# Minibinder design against acetolactate synthase

The target is acetolactate synthase from Roseobacteraceae, possibly a single domain of it.

Target sequence: MLALTSPALAVDVPSGQPVELQEVLVDNLGTETWLRFRFIAPRIAREWGEIGFADAEPDMVHLCETLALPYIAEYGLKGEVIVISLADRATEFGVADPDATQFFEAYRPVDNTCIWEGL

Starting binder sequence: SELEELQKQRDRLFDKFQSVKDRLPKHVVKKFEKKFKDIQDLLDKGKESKIEEIKKKLEKLRNFLLGAIEDMSNNQ

A model of the two together, with the target as the first chain:
């Protein structure tokens, strides 16, 4: 039974913008494993959206701590870096979409906290 | 200091770029290096009046690199 990975799951964030989880991926980069939590957030769109990167940063750390960390614990995922991405539309992983606005941030999980290190 | 923190962020970003450079498309590498040089020049001048500009440039370049790393999965 796939009870808790529905792509329709809406998630509350500090900015109040609509955010839903698109997918979770385990991405091996050689020396590190990156755990990617890819979200759709229509209001970050560059031309008509209301949410810029600075406003979305609190949302991304919130998603990391309240959704990604529990997900990692529940499914026993192993990785050194959590990447939170927001896109203004659904995008295919690994396919560049120059029309999509995307924000990315990387965190290191420490206990129940996502630590920002600037990479 | 805030300038020293930005220098550390610059160094970590460059280290990550170098670790993936050979897997990135050449036009992406050139674009990164051009933008990175602008940031290096500003940091070398070390003017406090430029700190906000440096922060925004680092943020944009970091976002660019993270997106390019995501796109790599289809280049291999």
């Amino acid at each position: 039974m796939l009870a808790l990975t529905s792509p329709a799951l809406a998630v509350d964030v500090p900015s109040g913008q609509p955010v839903e989880l698109q997918e979770v991926l385990v991405d091996n980069l050689g020396t590190e494993t990156w755990l990617r939590f890819r979200f759709i957030a229509p209001r970050i769109a560059r031309e008509w959206g209301e949410i810029g990167f600075a406003d979305a940063e609190p949302d991304m750390v919130h998603l990391c701590e309240t959704l990604a960390l529990p997900y990692i614990a529940e499914y026993g995922l192993k990785g050194e870096v959590i990447v939170i991405s927001l896109a203004d539309r659904a995008t295919e992983f690994g396919v560049a979409d120059p029309d999509a606005t995307q924000f990315f941030e990387a965190y290191r999980p420490v206990d129940n906290t996502c630590i920002w290190e600037g990479l | 200091s805030e300038l020293e923190e930005l220098q550390k962020q610059r160094d970590r970003l460059f280290d990550k770029f170098q670790s993936v450079k050979d897997r990135l498309p050449k036009h992406v590498v050139k674009k990164f290096e051009k933008k990175f040089k602008d940031i290096q020049d500003l940091l070398d001048k070390g003017k406090e009046s430029k700190i906000e500009e440096i922060k925004k440039k680092l943020e944009k370049l970091r976002n660019f690199l993270l997106g390019a790393i995501e796109d790599m999965s289809n280049n291999q």

All structures and binding outcomes here are computed predictions, not measurements.

## Contacts around the target's C-terminus

The first variant combines Arg12Lys in binder helix 1 with Glu59Arg in helix 3. Arg12 forms a salt bridge with target Glu117 and hydrogen bonds to the backbone of target Glu117 and Leu119, while Glu59 rests against target Phe53. The modelled interaction is essentially unchanged, so the starting design remains the current lead. Lys12 keeps the salt bridge without the backbone bonds, and Arg59 pairs with target Glu57 and touches target Trp116. Gains and losses may cancel.

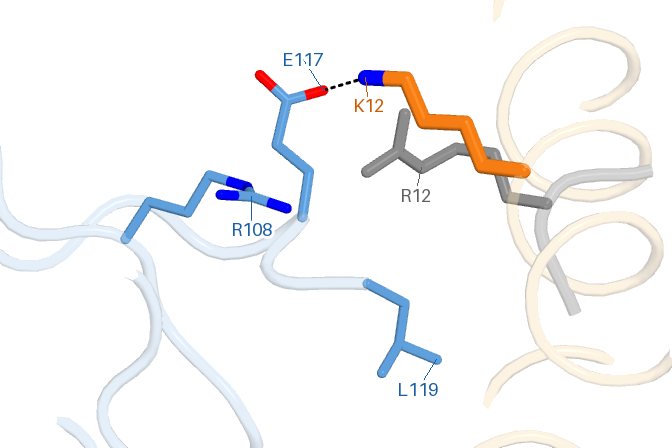
Arg12Lys near target Arg108, Glu117 and Leu119, with the old side chain gray, the new one orange and target residues blue. Throughout, dashed lines are the polar contacts of just the one model drawn; a bond that most other predictions lack is treated as absent in the text.

Arg12Lys is next made alone, again replacing the guanidinium group that bonds to the target's tail. The variant performs about level with the lead in silico and is not kept. Lys12 only grazes target Glu117, Gly118 and Leu119, suggesting that the arginine's bonds are dispensable in this design.

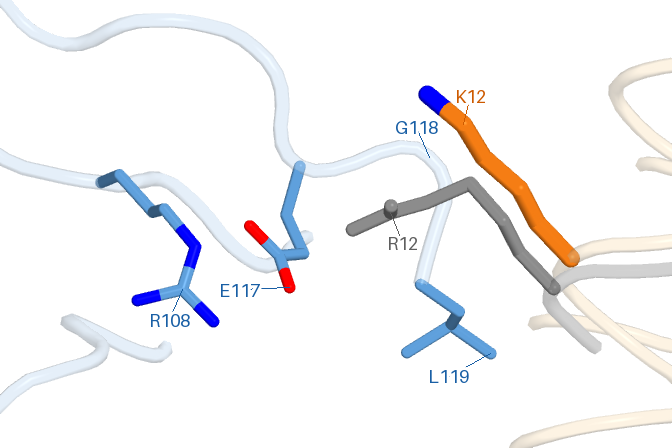
Arg12Lys beside target Arg108, Glu117, Gly118 and Leu119.

## Helix 3 and the target's sheet and loops

Leu66Ile and Glu70Thr put beta-branched residues into helix 3. Leu66 lies against target Trp34, Phe104, Glu105 and Leu119; Glu70 forms salt bridges with target Arg36 and Arg38 and touches target Phe93 and Phe104. The predicted loss is large, and the binder cannot be placed reliably. Lost charge pairing and poorer helix propensity are both plausible causes.

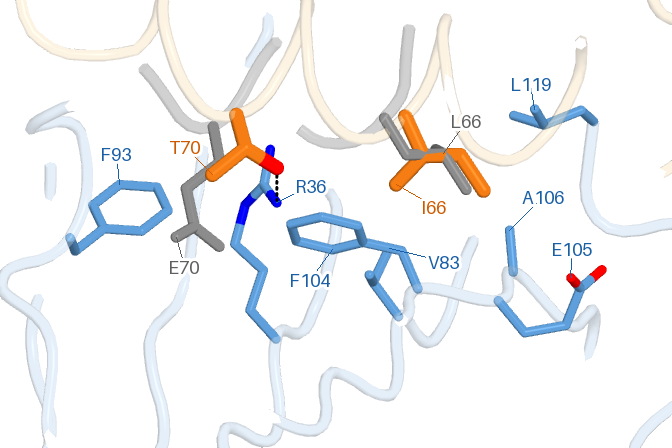
Leu66Ile and Glu70Thr with target Arg36, Phe93, Phe104 and Leu119.

Leu66Phe and Glu70Leu enlarge the side chain against target Trp34 and make the partner of the target's arginines hydrophobic. This variant underperforms by a wide margin in silico, with no dependable binding geometry. The ring may crowd the sheet, and leucine cannot balance positive charge, but the effects are not separated.

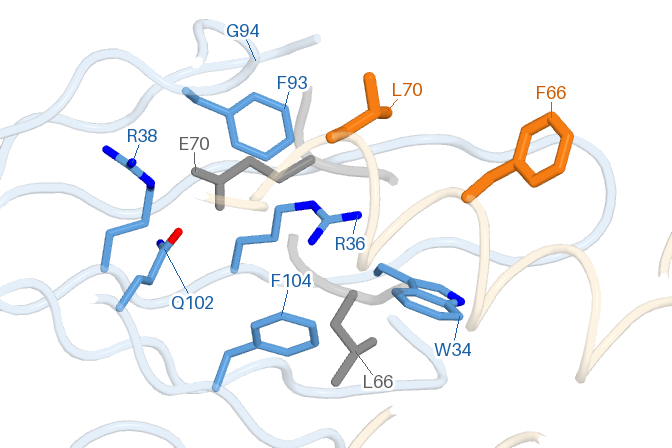
Glu70Leu and Leu66Phe among target Trp34, Arg36, Arg38 and Phe104.

Asn74Gly removes a side chain near the end of helix 3 that touches target loop residue Gly94. The modelled interaction gets stronger, and this variant becomes the current lead. Gly74 makes little contact with target Phe93 or Gly94, so the benefit may come from giving the loop room or letting the helix end relax.

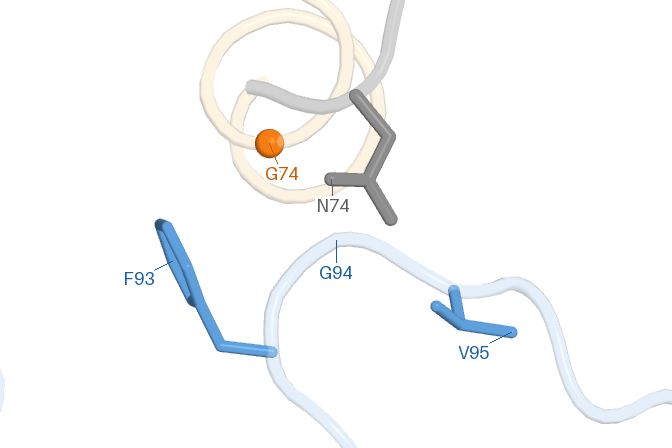
Asn74Gly next to target Phe93, Gly94 and Val95.

## The flanks and centre of the interface

Lys16Met removes a charge from helix 1, where Lys16 pairs with target Glu32 and leans on target Trp34 and Leu119. The result is a predicted loss. Met16 retains the nonpolar contacts, which leaves the missing salt bridge as the likely cost.

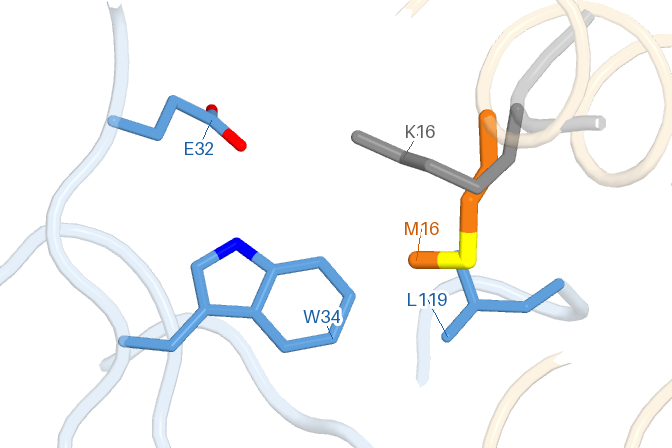
Lys16Met with target Glu32, Trp34 and Leu119.

Gly67Val adds bulk where the binder only brushes target Phe104, and Glu70Gly removes the side chain reaching target Arg36 and Arg38. The modelled interaction gets much weaker, and the binder's placement becomes uncertain. Losing the salt bridges could explain this, although a flexible glycine at 70 or crowding by valine may contribute.

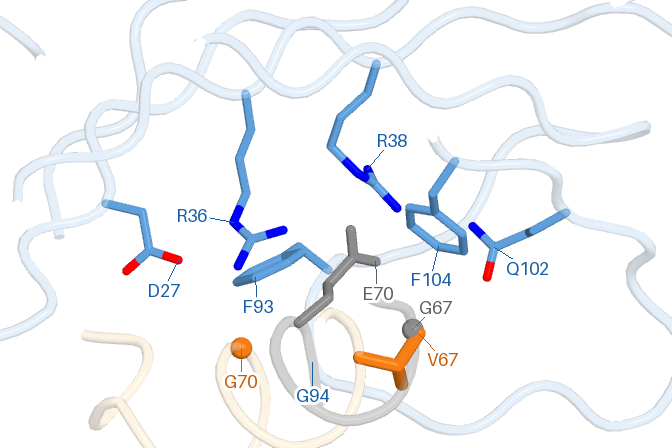
Glu70Gly and Gly67Val near target Arg36, Arg38, Phe93 and Phe104.

Leu66Ala with Glu70Leu trims the side chain nestled against target Trp34, Phe104 and Ala106 and removes the acid facing the target's arginines. A large predicted loss follows, without a trustworthy complex to inspect. Leu70 has now fared badly beside both a larger and a smaller residue 66, which fits a need for the acid without clearing either partner edit.

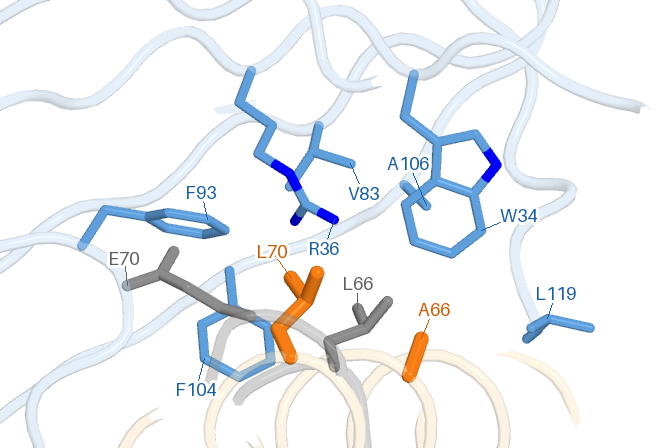
Glu70Leu and Leu66Ala with target Trp34, Arg36, Phe104 and Ala106.

Lys31Met alters a residue in binder helix 2 that has no persistent contact with the target. It underperforms in silico. Met31 makes no lasting contact either. Elsewhere, binder Leu13 gains contact with target Leu119 as binder Arg62 loses it, and binder Leu66 loses target Ala106. An indirect shift of the helices is possible, but the contacts give no clear cause.

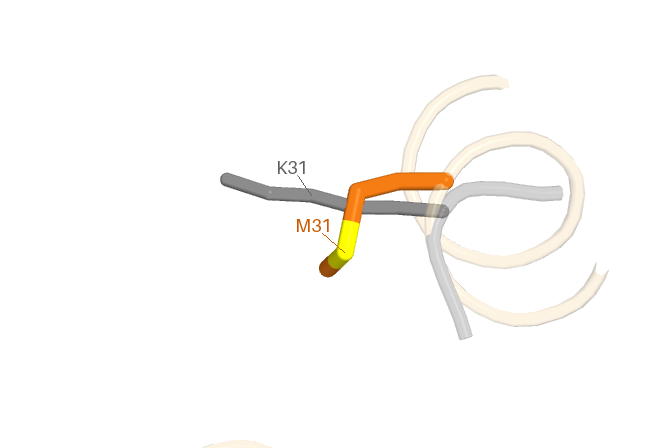
Lys31Met on the binder, with no target residue near enough to draw.

Glu59Phe offers an aromatic ring where the glutamate meets target Phe53. The modelled interaction weakens. Phe59 still touches that ring, while binder Leu66 again loses target Ala106. The extra bulk may disturb the seating of helix 3 without finding a new partner.

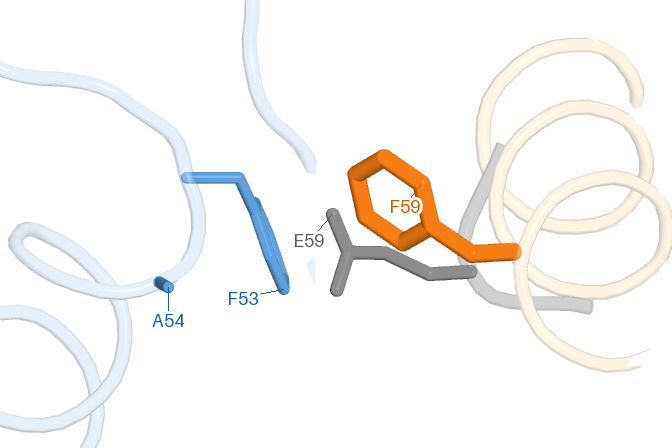
Glu59Phe beside target Phe53 and Ala54.

Ile69Val and Glu70Asp each remove a carbon, from the side chain covering target Leu29 and Trp34 and from the one bridging to target Arg36 and Arg38. The predicted loss is large, and no reliable binding mode emerges. Since the charge is retained, reach probably matters at one or both positions.

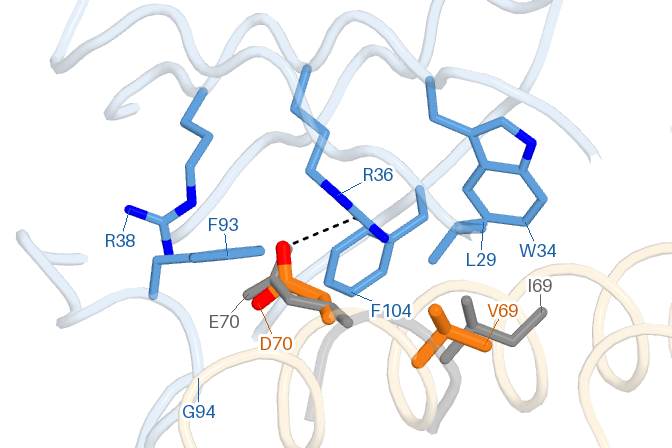
Glu70Asp and Ile69Val with target Leu29, Trp34, Arg36 and Arg38.

## Around the target's Gly94 loop

Gly74Ser puts a small side chain where the glycine skims target Phe93 and Gly94. The variant underperforms the current lead in silico, even though Ser74 touches target Gly94 and hydrogen bonds to its backbone. With asparagine also behind glycine, clearance or backbone freedom seems more valuable here than contact.

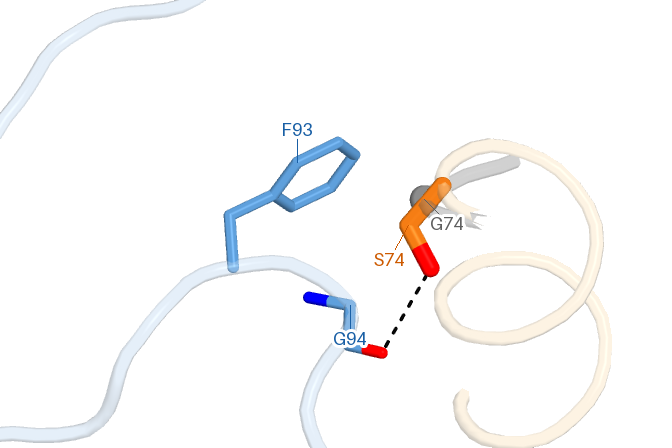
Gly74Ser next to target Phe93 and Gly94.

Lys16Met returns, now with Asp71Ile. Lys16 pairs with target Glu32, and Asp71 sits against target Ala96. This is a predicted gain, and both edits pass into the current lead. Met16 touches target Trp34 and Leu119, Ile71 covers target Gly94 and Ala96, and binder Asn75 gains a hydrogen bond to the target Gly94 backbone. Because Lys16Met alone was unfavorable, Asp71Ile probably drives the gain, perhaps by matching a nonpolar patch of the loop.

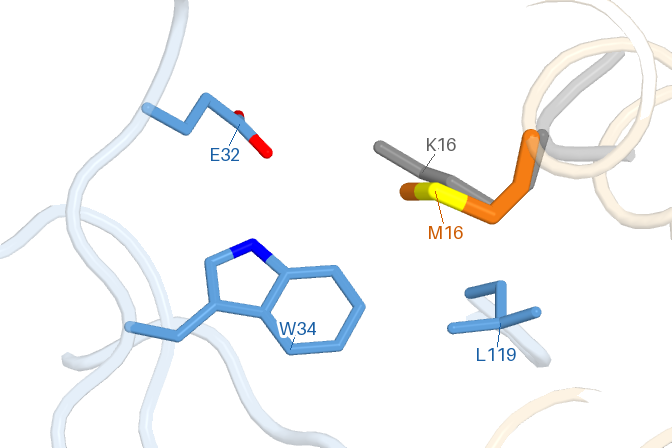
Lys16Met near target Glu32, Trp34 and Leu119.

Glu70Tyr alone swaps the acid paired with target Arg36 and Arg38 for a neutral aromatic group. The modelled interaction gets far weaker. Tyr70 hydrogen bonds to target Arg38 and Gln102 and to the backbone of target Glu92 and Gly94, and still meets target Phe93 and Phe104. The salt bridges are gone, however, and some contacts with the target's tail slip. Neutral hydrogen bonds apparently cannot replace the charge pairing.

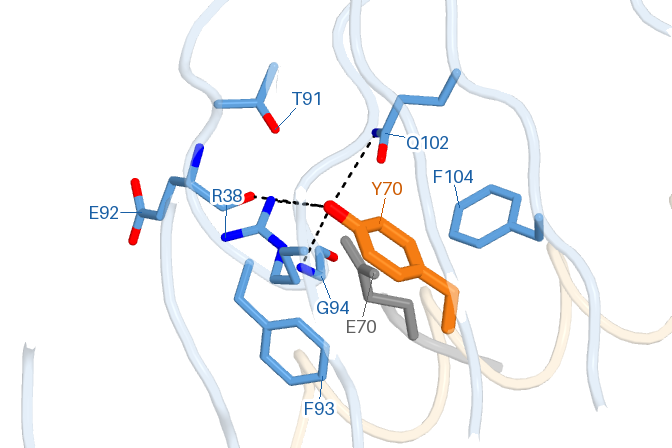
Glu70Tyr among target Arg38, Glu92, Phe93, Gly94, Gln102 and Phe104.

## Across helices 1 and 3

Glu59Gln neutralizes a residue that touches target Phe53 and lies near the like charge of target Glu57, while Gly67Lys adds a side chain where there was scant contact with target Phe104. The variant outperforms in silico and becomes the current lead. Gln59 keeps its contact, Lys67 lies against target Phe104, and binder Arg12 gains a salt bridge with target Glu117 while nearing target Arg108. Reduced repulsion at 59, added packing and a steadier helix could all help; neither edit is tested alone.

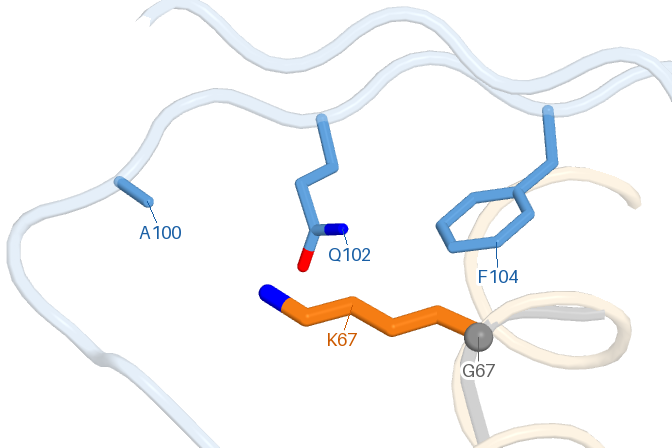
Gly67Lys with target Ala100, Gln102 and Phe104.

Met16Lys and Lys67Met exchange the side chains touching target Trp34 and Phe104, respectively. The exchange brings a predicted loss. Lys16 recovers its salt bridge to target Glu32 and Met67 still meets target Phe104, but binder Arg12 loses its backbone bond to target Leu119. Lysine was earlier preferred at 16, so suspicion falls on Lys67Met, though the surrounding design has changed.

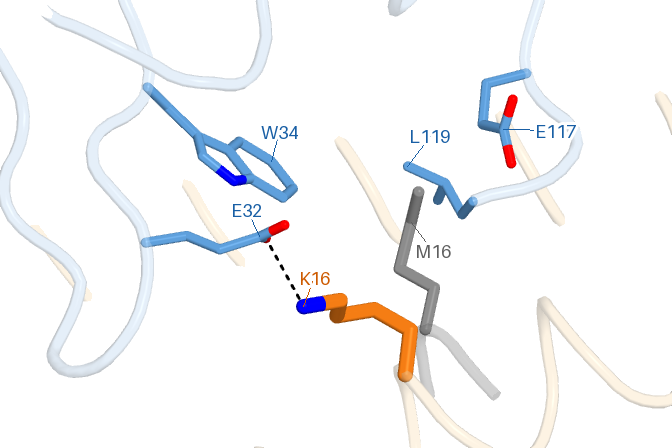
Met16Lys beside target Glu32, Trp34, Glu117 and Leu119.

Arg12Ala and Glu70Ala cut back the side chains that form salt bridges with target Glu117 and with target Arg36 and Arg38. The variant underperforms severely in silico, leaving the binder's position unresolved. This resembles every other variant lacking Glu70, although Arg12Ala may add to the damage.

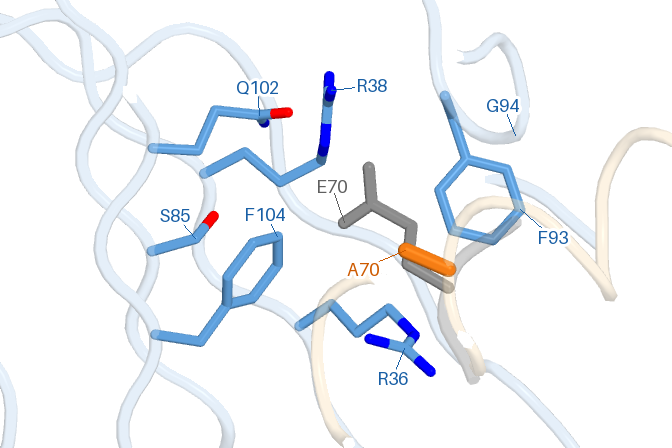
Glu70Ala, overlaid on the earlier design's pose, with target Arg36, Arg38, Phe93 and Phe104.

Arg12Lys and Ile71Val change the residue bonded to target Glu117 and Leu119 and shorten the one on target Ala96. The modelled interaction gets weaker. Lys12 touches target Gly118 and Leu119 without polar bonds, Val71 keeps target Ala96, and binder Glu70 trades its salt bridge with target Arg36 for a backbone bond to target Gly94. That trade may be the cost. Arg12Lys was neutral earlier, which hints at Ile71Val without isolating it.

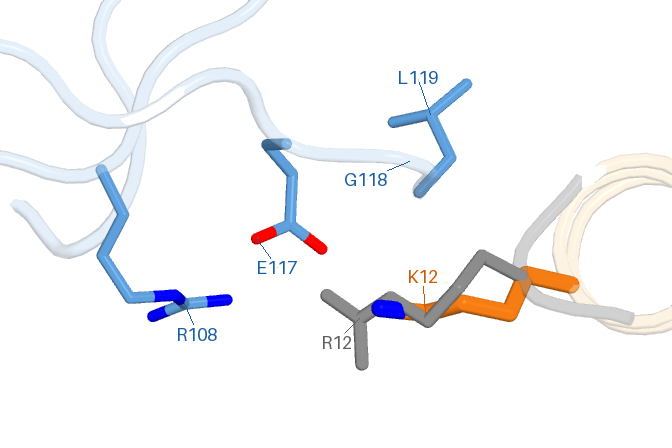
Arg12Lys with target Arg108, Glu117, Gly118 and Leu119.

## The whole interface

The best design carries Lys16Met, Glu59Gln, Gly67Lys, Asp71Ile and Asn74Gly. It far outperforms the start in silico, and its interface is predicted with confidence.

Final binder sequence: SELEELQKQRDRLFDMFQSVKDRLPKHVVKKFEKKFKDIQDLLDKGKESKIEEIKKKLQKLRNFLLKAIEIMSGNQ

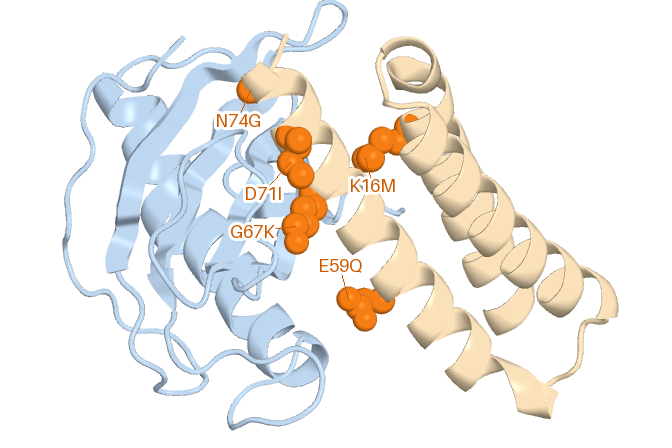
The final complex, with the target pale blue, the binder pale orange and side chains that differ from the start as orange spheres.

The predictions favor a binder whose helix 3 presents Glu70 to target Arg36 and Arg38, with Leu66 and Ile69 covering the hydrophobic surface of target Leu29, Trp34 and Phe104. Every variant that replaces Glu70 shows a large predicted loss. Positions 66 and 69 change only alongside it, so their importance is inferred from contacts, as is that of binder Asn63, which bonds to the backbone of target Gln102 and Phe104.

Around this centre, the predictions favor isoleucine at binder position 71 against target Ala96, glycine at 74, and neutral Gln59 together with Lys67. Binder Arg12 engages the target's tail, though lysine is tolerated in the starting design, and Met16 shows no benefit of its own. The changes to avoid are removing the acid at 70, shortening 69 and 70 together, placing phenylalanine at 59 and adding a side chain at 74. Even away from the interface, replacing binder Lys31 with methionine carries a predicted cost.